Engineer: The target is the Ata19 protein from Actinomycetes, and the binder is an antibody Fv, one heavy-chain and one light-chain variable domain.
Target sequence: MTATDDTRRDHVIELVKKALADRPHIADPDSLTADTPLGAAGVDSLDLIVIFSYFEKHWAIPFDDDVLDPGLFDTFGSLAATLLAQADAHGRELV
Starting design: VH: EVQLQQSGPELEKPGASVKISCMASGYTFTNHPMNWVKQSNGKSLEWIGNIHTYYVAGRYNQKFKDKATLTVDKSSSTAYMQLKSLTSEDSAVYYCARIDVDDNGEFAMDYWGQGTSVTVSS VL: DIVMTQSPATLSVTPGDRVSLSCRASQSVVNFVHWYQQKSHESPRLLIKYTKNSGIPSRFSGSGSGSDFTLSINSVEPEDVGVYYCQNDLKVPETFGSGTKLEIK

Here is the predicted structure of the unmutated complex.
């Protein structure tokens, strides 16, 4: 049985937190939830490059520059859902 | 205790192919992707690509996409790089290097093989 | 591709000197820069991840962010002779500087 969408999304959110671990201007990771807006947490466009770089490496996915439009996600939850869709499209496990 | 043992030197003619092996020991092979790096003239370093040892998925520098093919054999903990259609510009030392994947998302090359010299006669 | 520019190309020093090796990225790499040391007839070895120490002697330290990075050696030892490379790890393709050769006068 596959994990529920909420469980899989929450796992991806934890990976996003790992990708941002060394970014000093990001709000305390323990305070971030799926509903937290990216901008409210201090995530900027350079941070998004860091996040996508992490997942390209972690999942071995070739993200093209035009795959993700920042206007399509505005919270950690919607970002995680976008990333999860990419993992599913490439057959990646969420471990 | 982590070791990457590469195959020995290669002397080849133009147009030939070569397959370099990199046998890993001292760690769980599938937990760490493998980078491949070219060193020309004992100085210039170029990233060729990496292979995710769990998913068996390669990512390549566009410059090397038509030159190099990365594979793994999980059962022997060995990564391979095949170089095809060799020219004198392929003469270099080639390294495998393990990617250090830590909880902070840092992906440095923490252990390197001893290098494999490839010489392509003109 | 992100170009990593190292300076100086060669640095001749006396043991005990404090030295700094410069690495500049052509665009911001945040803090995704690593430093490697390559001694004669050896493979490179990891020295610094970002600015973090990787279990090497405490005389080595890394600093910088954005596009300007420095490897510092606060008291050079004879065994530090070699070539030092910086590497961008933010974007594909990963790229290396041309290296700084450290030698003893």
């Amino acid at each position: 049985m596959t994990a529920t969408d909420d469980t899989r999304r929450d796992h991806v959110i934890e990976l996003v937190k790992k990708a941002l671990a060394d970014r000093p201007h990001i709000a305390d990771p323990d305070s971030l939830t799926a509903d937290t807006p990216l901008g409210a947490a201090g995530v900027d466009s350079l941070d998004l490059i860091v996040i996508f770089s992490y997942f390209e490496k972690h999942w071995a996915i070739p993200f093209d520059d035009d795959v993700l439009d920042p206007g399509l996600f505005d919270t950690f939850g919607s970002l995680a859902a976008t990333l999860l869709a990419q993992a599913d499209a490439h057959g990646r496990e969420l471990v | 205790e982590v070791q990457l043992q590469q195959s020995g030197p290669e002397l080849e003619k133009p147009g030939a192919s070569v397959k370099i092996s990199c046998m890993a020991s001292g760690y769980t092979f599938t937990n760490h992707p493998m980078n491949w790096v070219k060193q020309s003239n004992g100085k210039s370093l170029e990233w060729i690509g990496n292979i995710h040892t769990y998913y068996v998925a390669g990512r390549y520098n566009q410059k090397f996409k038509d030159k190099a093919t990365l594979t793994v054999d999980k059962s022997s903990s060995t990564a391979y790089m095949q170089l095809k259609s060799l020219t004198s510009e392929d003469s270099a030392v080639y390294y495998c290097a393990r990617i250090d994947v830590d909880d902070n998302g840092e992906f440095a090359m923490d252990y390197w093989g001893q290098g494999t010299s490839v010489t392509v006669s003109s | 591709d992100i170009v990593m520019t190292q300076s100086p190309a060669t640095l001749s020093v006396t043991p005990g000197d404090r030295v700094s090796l410069s690495c500049r990225a052509s665009q911001s790499v945040v803090n995704f820069v690593h430093w490697y040391q390559q001694k004669s007839h050896e493979s490179p070895r990891l020295l610094i991840k970002y600015t973090k120490n990787s279990g090497i002697p405490s005389r080595f330290s890394g600093s910088g962010s954005g596009s300007d990075f420095t490897l510092s050696i606060n008291s050079v030892e004879p065994e530090d002779v070699g070539v030092y490379y910086c590497q961008n790890d933010l974007k594909v393709p990963e790229t290396f500087g041309s290296g700084t050769k450290l030698e003893i006068k």
How does it sit on the target?

Analyst: Every structure and outcome we discuss is a computational prediction; no experimental measurement was used. Numbering simply runs along each chain. In the modelled pose, the heavy-chain CDR-H2 loop covers one edge of the site: H52 packs against target A60, Y54 and Y55 meet target R92 and E93, and R59 pairs with target E56. In CDR-H3, F107 packs on target K57, while E106 sits near target D22, a like charge. The light chain lies over a target helix, with V30, F32 and L90 against a greasy patch of L46, I49 and V50, and D89 in a salt bridge with target K57.

Engineer: Trial 1 joins two heavy-chain mutations, Y55N in CDR-H2 and F107Y in CDR-H3. Tell me if Y55N+F107Y compromises predicted binding.

Analyst: Yes, predicted binding is badly compromised, and the starting design stays the best design so far. Y55 packed on target R92 and hydrogen-bonded to the backbone of target E93; F107 packed on target K57. The variant's pose is too uncertain to show what replaces those contacts. Asparagine is small and not aromatic, so lost packing at position 55 may contribute, but the pair can't be separated.

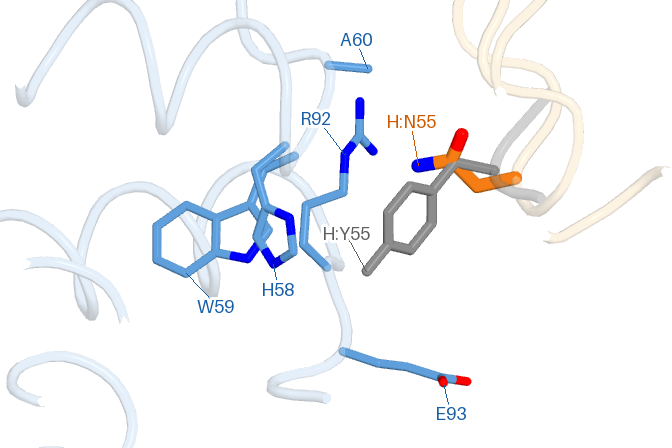
Heavy-chain Y55N laid onto the earlier design's pose, with the old side chain gray, the new one orange, and target H58, W59, A60, R92 and E93 blue. These views use one predicted model apiece and draw its polar contacts as dashes; the discussion ignores those that don't recur across predictions.

Engineer: Trial 2 pairs heavy-chain Y54K in CDR-H2 with light-chain V30H in CDR-L1. How does the Y54K+V30H variant compare with the best design so far in predicted affinity?

Analyst: It is predicted to fall short, so neither mutation is kept. Heavy-chain Y54 hydrogen-bonded to and packed on target E93, and light-chain V30 packed on target L46 and V50. The new contacts can't be read reliably. One plausible factor is that histidine, being more polar than valine, suits that greasy patch less well, though either mutation could be responsible.

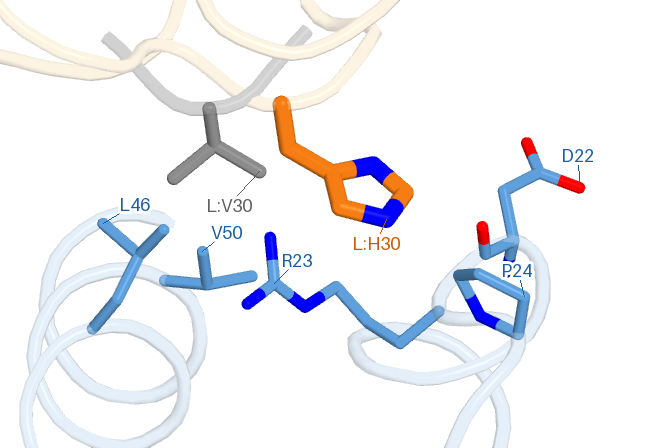
Light-chain V30H, shown with target D22, R23, P24, L46 and V50.

Engineer: Trial 3 returns to that CDR-L1 position with light-chain V30I alone. Does V30I bring about stronger predicted binding than the best design so far?

Analyst: Yes, stronger binding is predicted, and V30I is carried forward. I30 packs on the same target residues as V30 did, L46 and V50. Elsewhere, heavy-chain Y54 shifts its packing from target E93 to V95, and light-chain L90 loses packing on target I49 and V50. The likely reason for the gain is size: isoleucine offers a little more greasy surface to a greasy patch.

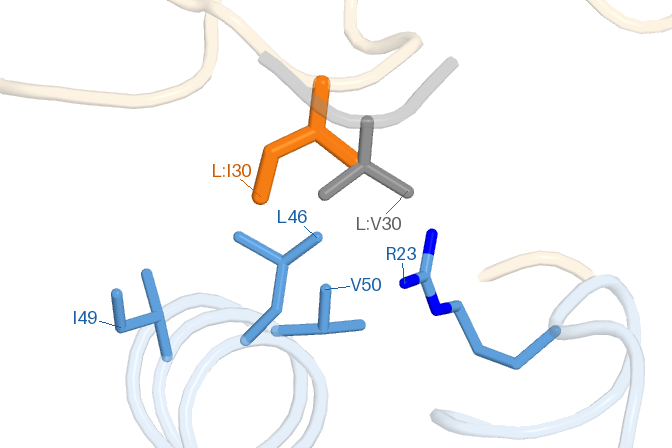
Light-chain V30I, shown with target R23, L46, I49 and V50.

Engineer: Trial 4 is heavy-chain V101E, in CDR-H3. Would swapping the best design so far for the V101E variant improve our predicted hit?

Analyst: Yes, a predicted improvement, and V101E joins V30I in the best design so far. V101 made only slight contact with target K18. E101 forms a salt bridge with K18, hydrogen-bonds to target Y54 and H58, and packs on that Y54. Opposite charges probably explain much of this: the valine had nothing to offer a lysine, whereas glutamate does.

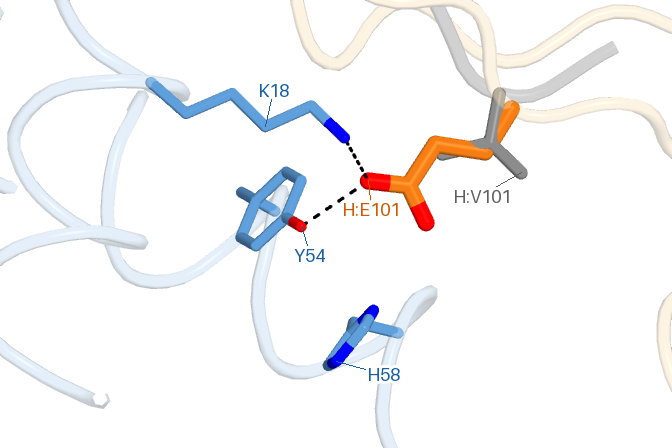
Heavy-chain V101E, shown with target K18, Y54 and H58.

Engineer: Trial 5 is light-chain K52T, in CDR-L2. Tell me if K52T compromises predicted binding.

Analyst: No, predicted binding is essentially intact, but with no gain the mutation is not adopted. K52 had a salt bridge with target D22, and T52 has no lasting contact with the target. Light-chain D89 and L90 also lose some packing, while heavy-chain E101 gains packing on target K18. The K52 salt bridge seems to add little, perhaps because the rest of the interface compensates.

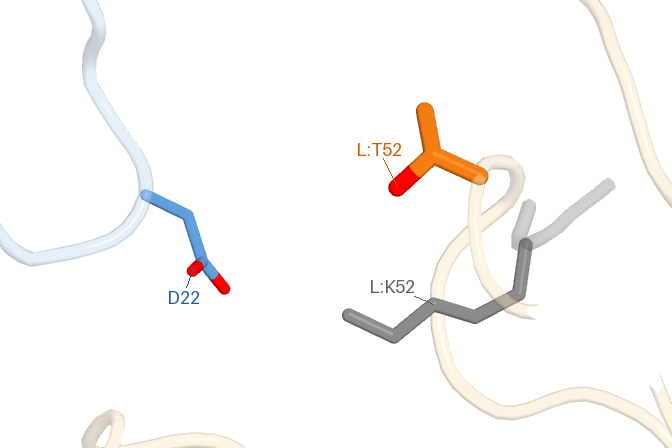
Light-chain K52T, shown with target D22.

Engineer: Trial 6 combines heavy-chain Y55F in CDR-H2 with heavy-chain D102Q in CDR-H3. How does Y55F+D102Q compare with the best design so far in predicted affinity?

Analyst: It is predicted to fall short, and the best design so far stands. F55 actually packs more widely than Y55, reaching target W59 and V95 as well as R92. But Q102 loses the backbone hydrogen bond D102 made to target K18, and neighboring E101 loses its salt bridge with the same lysine. That weaker hold on K18 may outweigh the extra packing, though the two mutations were not tested apart.

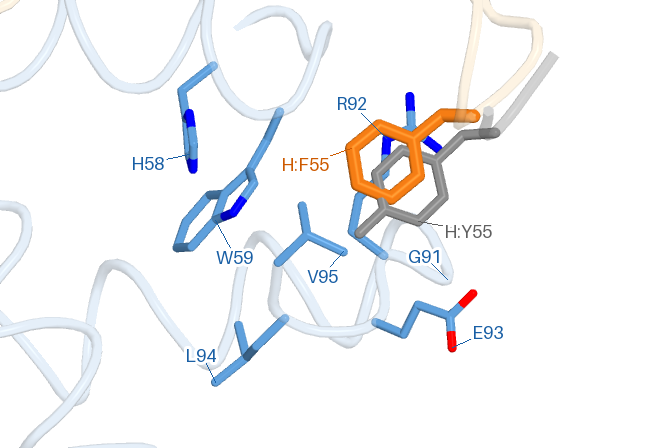
Heavy-chain Y55F, shown with target H58, W59, G91, R92, E93, L94 and V95.

Engineer: Trial 7 puts two phenylalanines into CDR-H3, heavy-chain E101F and G105F. Does E101F+G105F bring about stronger predicted binding?

Analyst: No, predicted binding weakens drastically, and both mutations are dropped. E101 held target K18 through a salt bridge and also engaged target Y54 and H58; G105 only grazed K18 and Y54. The new pose isn't trustworthy. Phenylalanine cannot supply the negative charge that pairs with K18, which may be part of the problem, but the added bulk at 105 is not ruled out.

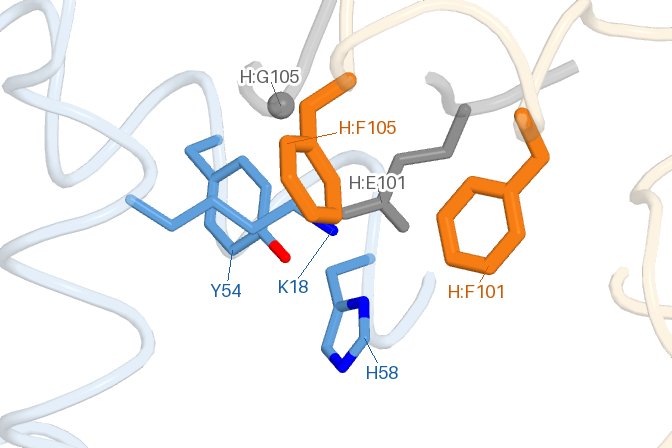
Heavy-chain E101F and G105F laid onto the earlier design's pose, with target K18, Y54 and H58.

Engineer: Trial 8 places tyrosines in both chains: heavy-chain D102Y in CDR-H3 and light-chain L90Y in CDR-L3. Would swapping to the D102Y+L90Y variant improve our predicted hit?

Analyst: No, it is a severe predicted setback, so the best design so far is unchanged. D102 gave a backbone hydrogen bond to target K18. L90 packed on target I49 and gave a backbone hydrogen bond to target S53. Tyrosine is much bulkier than either residue and may not fit, but without a dependable pose that stays a guess, and the pair hides which change matters more.

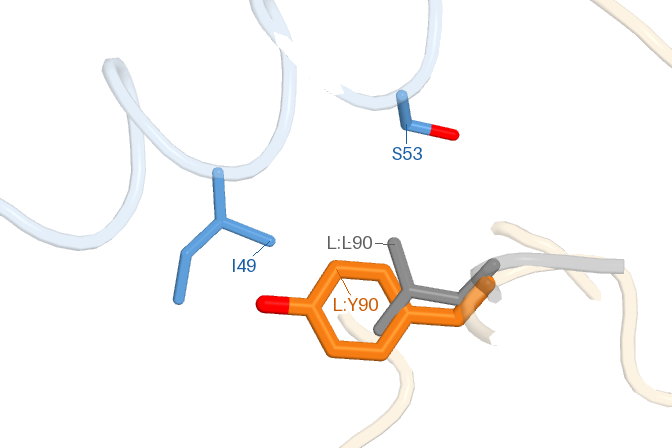
Light-chain L90Y laid onto the earlier design's pose, with target I49 and S53.

Engineer: Trial 9 is heavy-chain H52N, in CDR-H2. Tell me if H52N compromises predicted binding.

Analyst: Yes, predicted binding is compromised, and H52 stays. The histidine side chain hydrogen-bonded to the backbone of target H58 and packed on target A60. N52 keeps the packing but loses the hydrogen bond. Asparagine is polar too, but smaller, so it may simply not replace what histidine does here.

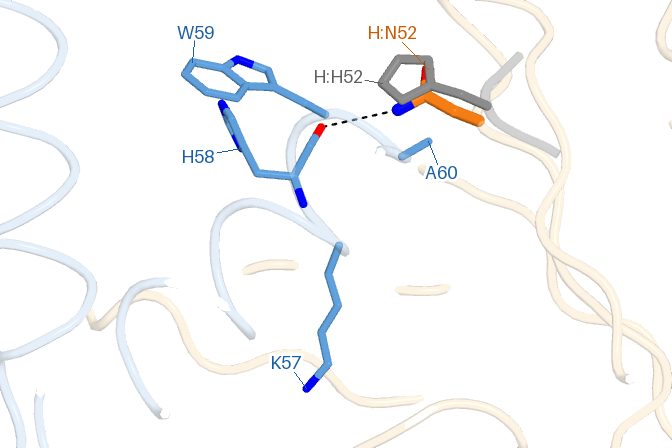
Heavy-chain H52N, shown with target K57, H58, W59 and A60.

Engineer: Trial 10 pairs heavy-chain R59K in CDR-H2 with light-chain L90P in CDR-L3. How does R59K+L90P compare with the best design so far in predicted affinity?

Analyst: It is predicted to fall short, and neither mutation is taken up. R59 packed on target A60, while K59 only brushes target E56. P90 loses both the packing on target I49 and the backbone hydrogen bond to target S53. Light-chain F32 and D89 lose packing as well. Lysine keeps arginine's positive charge, so charge alone doesn't explain the drop; the overall thinning of contacts might.

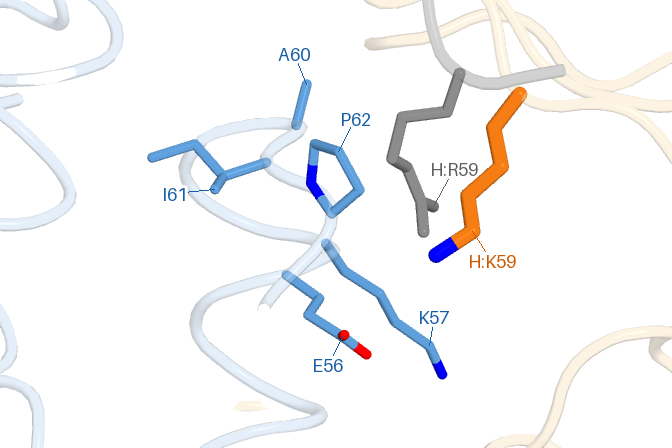
Heavy-chain R59K, shown with target E56, K57, A60, I61 and P62.

Engineer: Trial 11 adds heavy-chain N31D, in CDR-H1, to heavy-chain H52N. Does N31D+H52N bring about stronger predicted binding?

Analyst: No, predicted binding weakens greatly, more than with H52N alone, and the best design so far holds. N52 again packs on target A60 without the hydrogen bond to the H58 backbone. Position 31 has no steady target contact before or after, so the contacts don't explain why adding N31D makes matters worse.

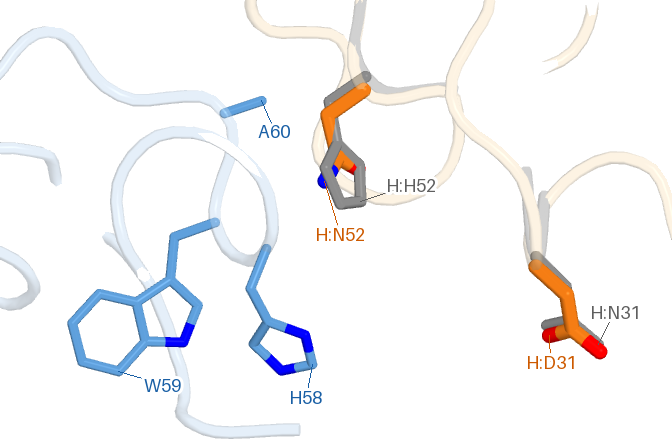
Heavy-chain H52N and N31D, shown with target H58, W59 and A60.

Engineer: Trial 12 is heavy-chain E101Y alone, in CDR-H3. Would swapping to the E101Y variant improve our predicted hit?

Analyst: No, a large predicted setback, and E101 is retained. The glutamate's salt bridge with target K18 and its hydrogen bonds to target Y54 and H58 are what was at stake, and the variant has no reliable pose to show what remains. Tyrosine is polar but uncharged, so losing the charge partner for K18 is the likeliest reason.

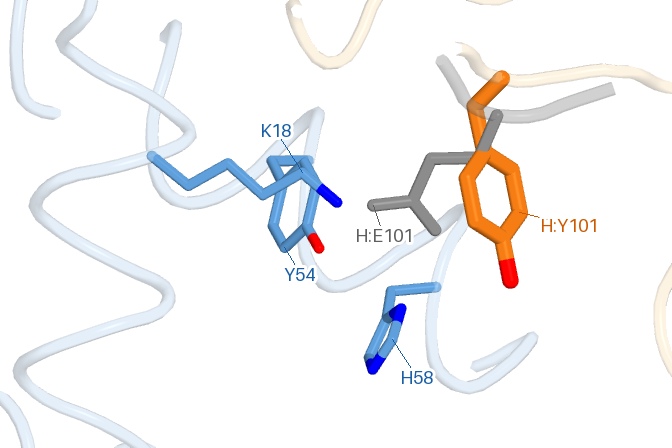
Heavy-chain E101Y laid onto the earlier design's pose, with target K18, Y54 and H58.

Engineer: Trial 13 tests light-chain L90P by itself. Tell me if L90P compromises predicted binding.

Analyst: No, predicted binding is about the same, so L90 is left in place. P90 gives up the packing on target I49 but keeps the backbone hydrogen bond to target S53, which may be why little changes. Since trial 10 carried this same mutation and did worse, R59K looks like the likelier source of that loss, alone or in combination.

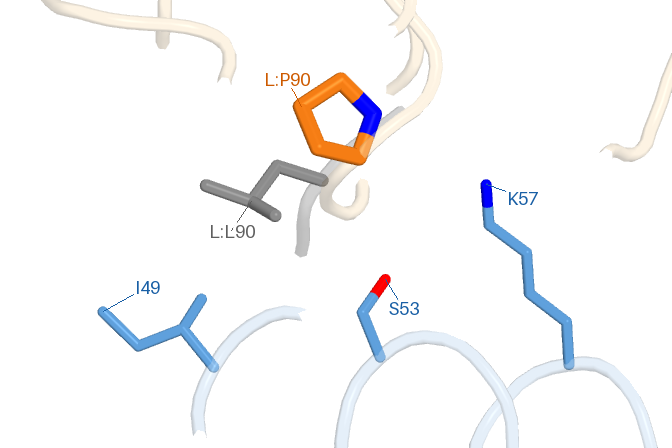
Light-chain L90P, shown with target I49, S53 and K57.

Engineer: Trial 14 combines heavy-chain E101L and E106N, both in CDR-H3. How does E101L+E106N compare with the best design so far in predicted affinity?

Analyst: It is predicted to fall far short, and both glutamates stay. L101 makes no steady target contact, so the whole set of E101 contacts to K18, Y54 and H58 goes, along with D102's backbone hydrogen bond to K18. N106 removes a like charge near target D22, but any relief is not enough. Leucine's lack of charge opposite K18 fits the loss, though E106N may share in it.

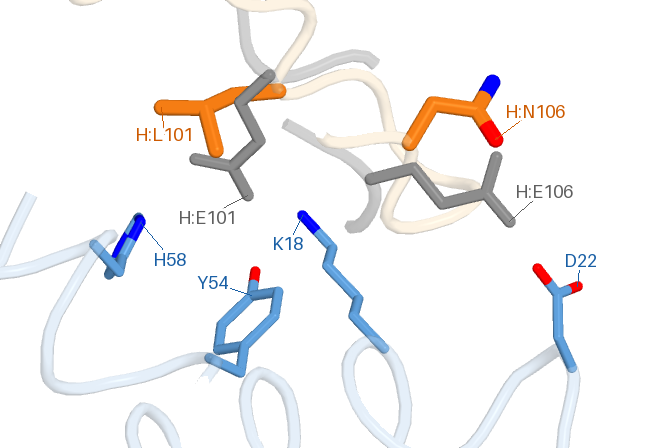
Heavy-chain E101L and E106N, shown with target K18, D22, Y54 and H58.

Engineer: Trial 15 pairs heavy-chain E101D with heavy-chain D103G, again in CDR-H3. Does E101D+D103G bring about stronger predicted binding?

Analyst: No; predicted binding matches the best design so far, which is kept. D101 holds its hydrogen bond to target H58 but loses the K18 salt bridge and the contacts with target Y54. D103 and G103 both touch the target only lightly. Aspartate keeps the negative charge on a shorter side chain, but the contacts don't show why so much can be lost at no predicted cost.

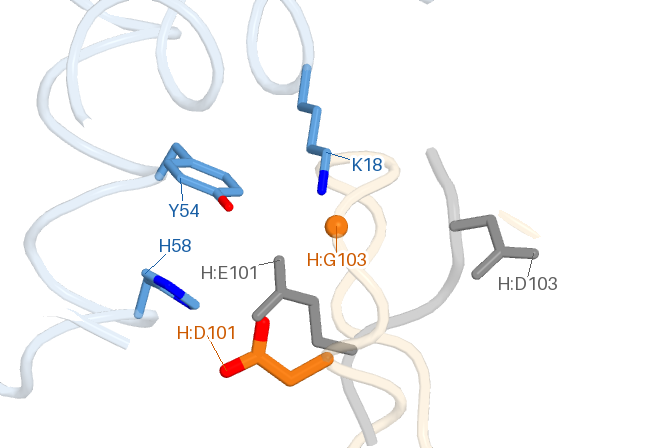
Heavy-chain E101D and D103G, shown with target K18, Y54 and H58.

Engineer: Trial 16 joins heavy-chain I99T in CDR-H3 with light-chain F32H in CDR-L1. Would swapping to the I99T+F32H variant improve our predicted hit?

Analyst: Yes, a predicted improvement, and both mutations are carried forward. The contacts don't readily explain it. Position 99 has no steady target contact either way, and H32 only skims target V50, S53 and K57, where F32 packed on V50 and S53. Elsewhere, heavy-chain E101 gains packing on target K18 and N104 on target A21, while light-chain D89 loses packing on target K57. Neither mutation can claim the gain alone.

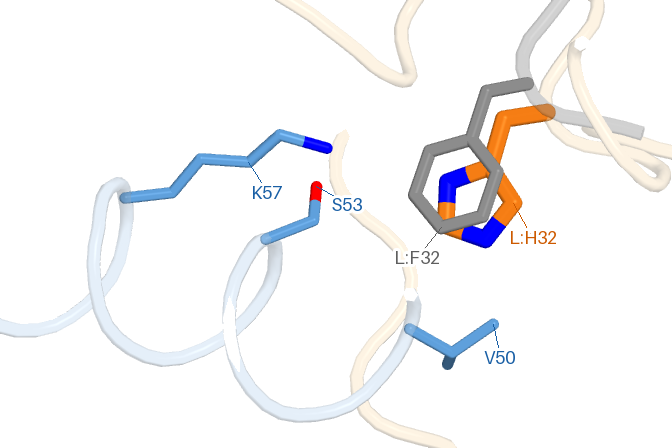
Light-chain F32H, shown with target V50, S53 and K57.

Engineer: Trial 17 is heavy-chain E101D on its own, now in that updated design. Tell me if E101D compromises predicted binding.

Analyst: Yes, predicted binding is severely compromised, and E101 remains. It had been packing on target K18 and Y54, with the salt bridge to K18 and hydrogen bonds to Y54 and H58. No dependable pose shows what D101 does instead. Aspartate's shorter reach is a possible reason, but trial 15 tolerated the same change alongside D103G in an earlier background, so the penalty seems to depend on context.

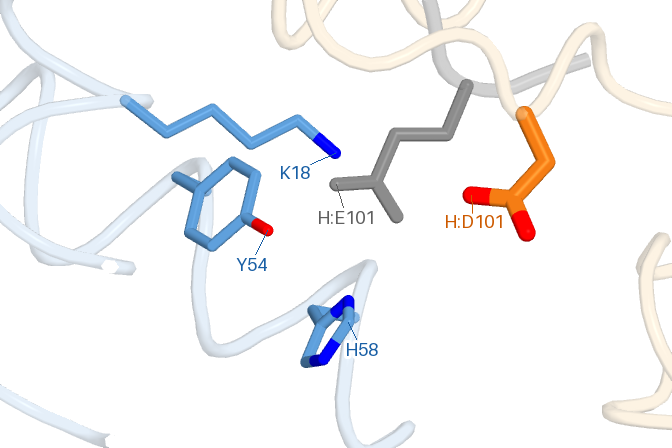
Heavy-chain E101D laid onto the earlier design's pose, with target K18, Y54 and H58.

Engineer: Which design is the overall best, then?

Analyst: The one from trial 16, carrying heavy-chain I99T+V101E and light-chain V30I+F32H. It is predicted to bind far better than the starting design, with a confidently modelled interface.
Final design: VH: EVQLQQSGPELEKPGASVKISCMASGYTFTNHPMNWVKQSNGKSLEWIGNIHTYYVAGRYNQKFKDKATLTVDKSSSTAYMQLKSLTSEDSAVYYCARTDEDDNGEFAMDYWGQGTSVTVSS VL: DIVMTQSPATLSVTPGDRVSLSCRASQSVINHVHWYQQKSHESPRLLIKYTKNSGIPSRFSGSGSGSDFTLSINSVEPEDVGVYYCQNDLKVPETFGSGTKLEIK

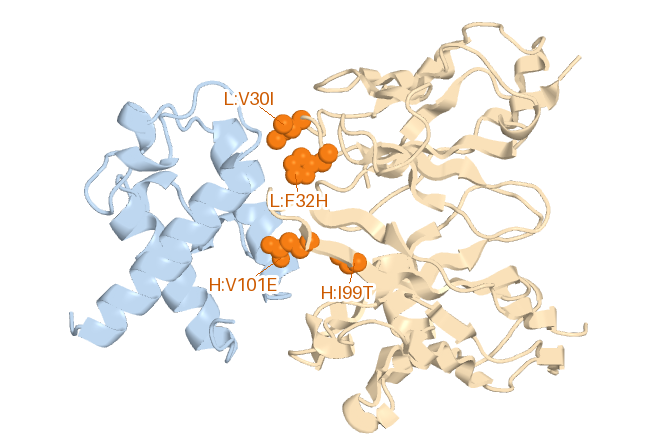
The whole final complex, with the target pale blue, the binder pale orange, and the side chains that differ from the start shown as orange spheres.

Engineer: What does this target want from a binder?

Analyst: The predictions favor a negative charge facing target K18, and glutamate at heavy-chain 101 is the clearest case. It improves on valine, while tyrosine alone does far worse, as do the pairs containing phenylalanine or leucine. Aspartate is a risky substitute, with one neutral result and one very poor one.

Facing target L46, I49 and V50, light-chain 30 favors a greasy side chain, isoleucine over valine. Histidine there appeared only in a losing pair.

In CDR-H2, the predictions favor keeping H52, which reaches the H58 backbone and A60; asparagine costs binding in the model. R59 also looks worth keeping over lysine, by inference from trials 10 and 13. Y55, which packs on W59 and R92, is best left alone for now, since both replacements came in losing pairs. The same caution covers D102, near K18.

Some positions look more forgiving. Light-chain L90 tolerates proline, though tyrosine was part of a very poor pair, and light-chain K52 can lose its salt bridge with D22 at little predicted cost. The gain from I99T+F32H remains unexplained, so those two are best kept together until each is tested alone.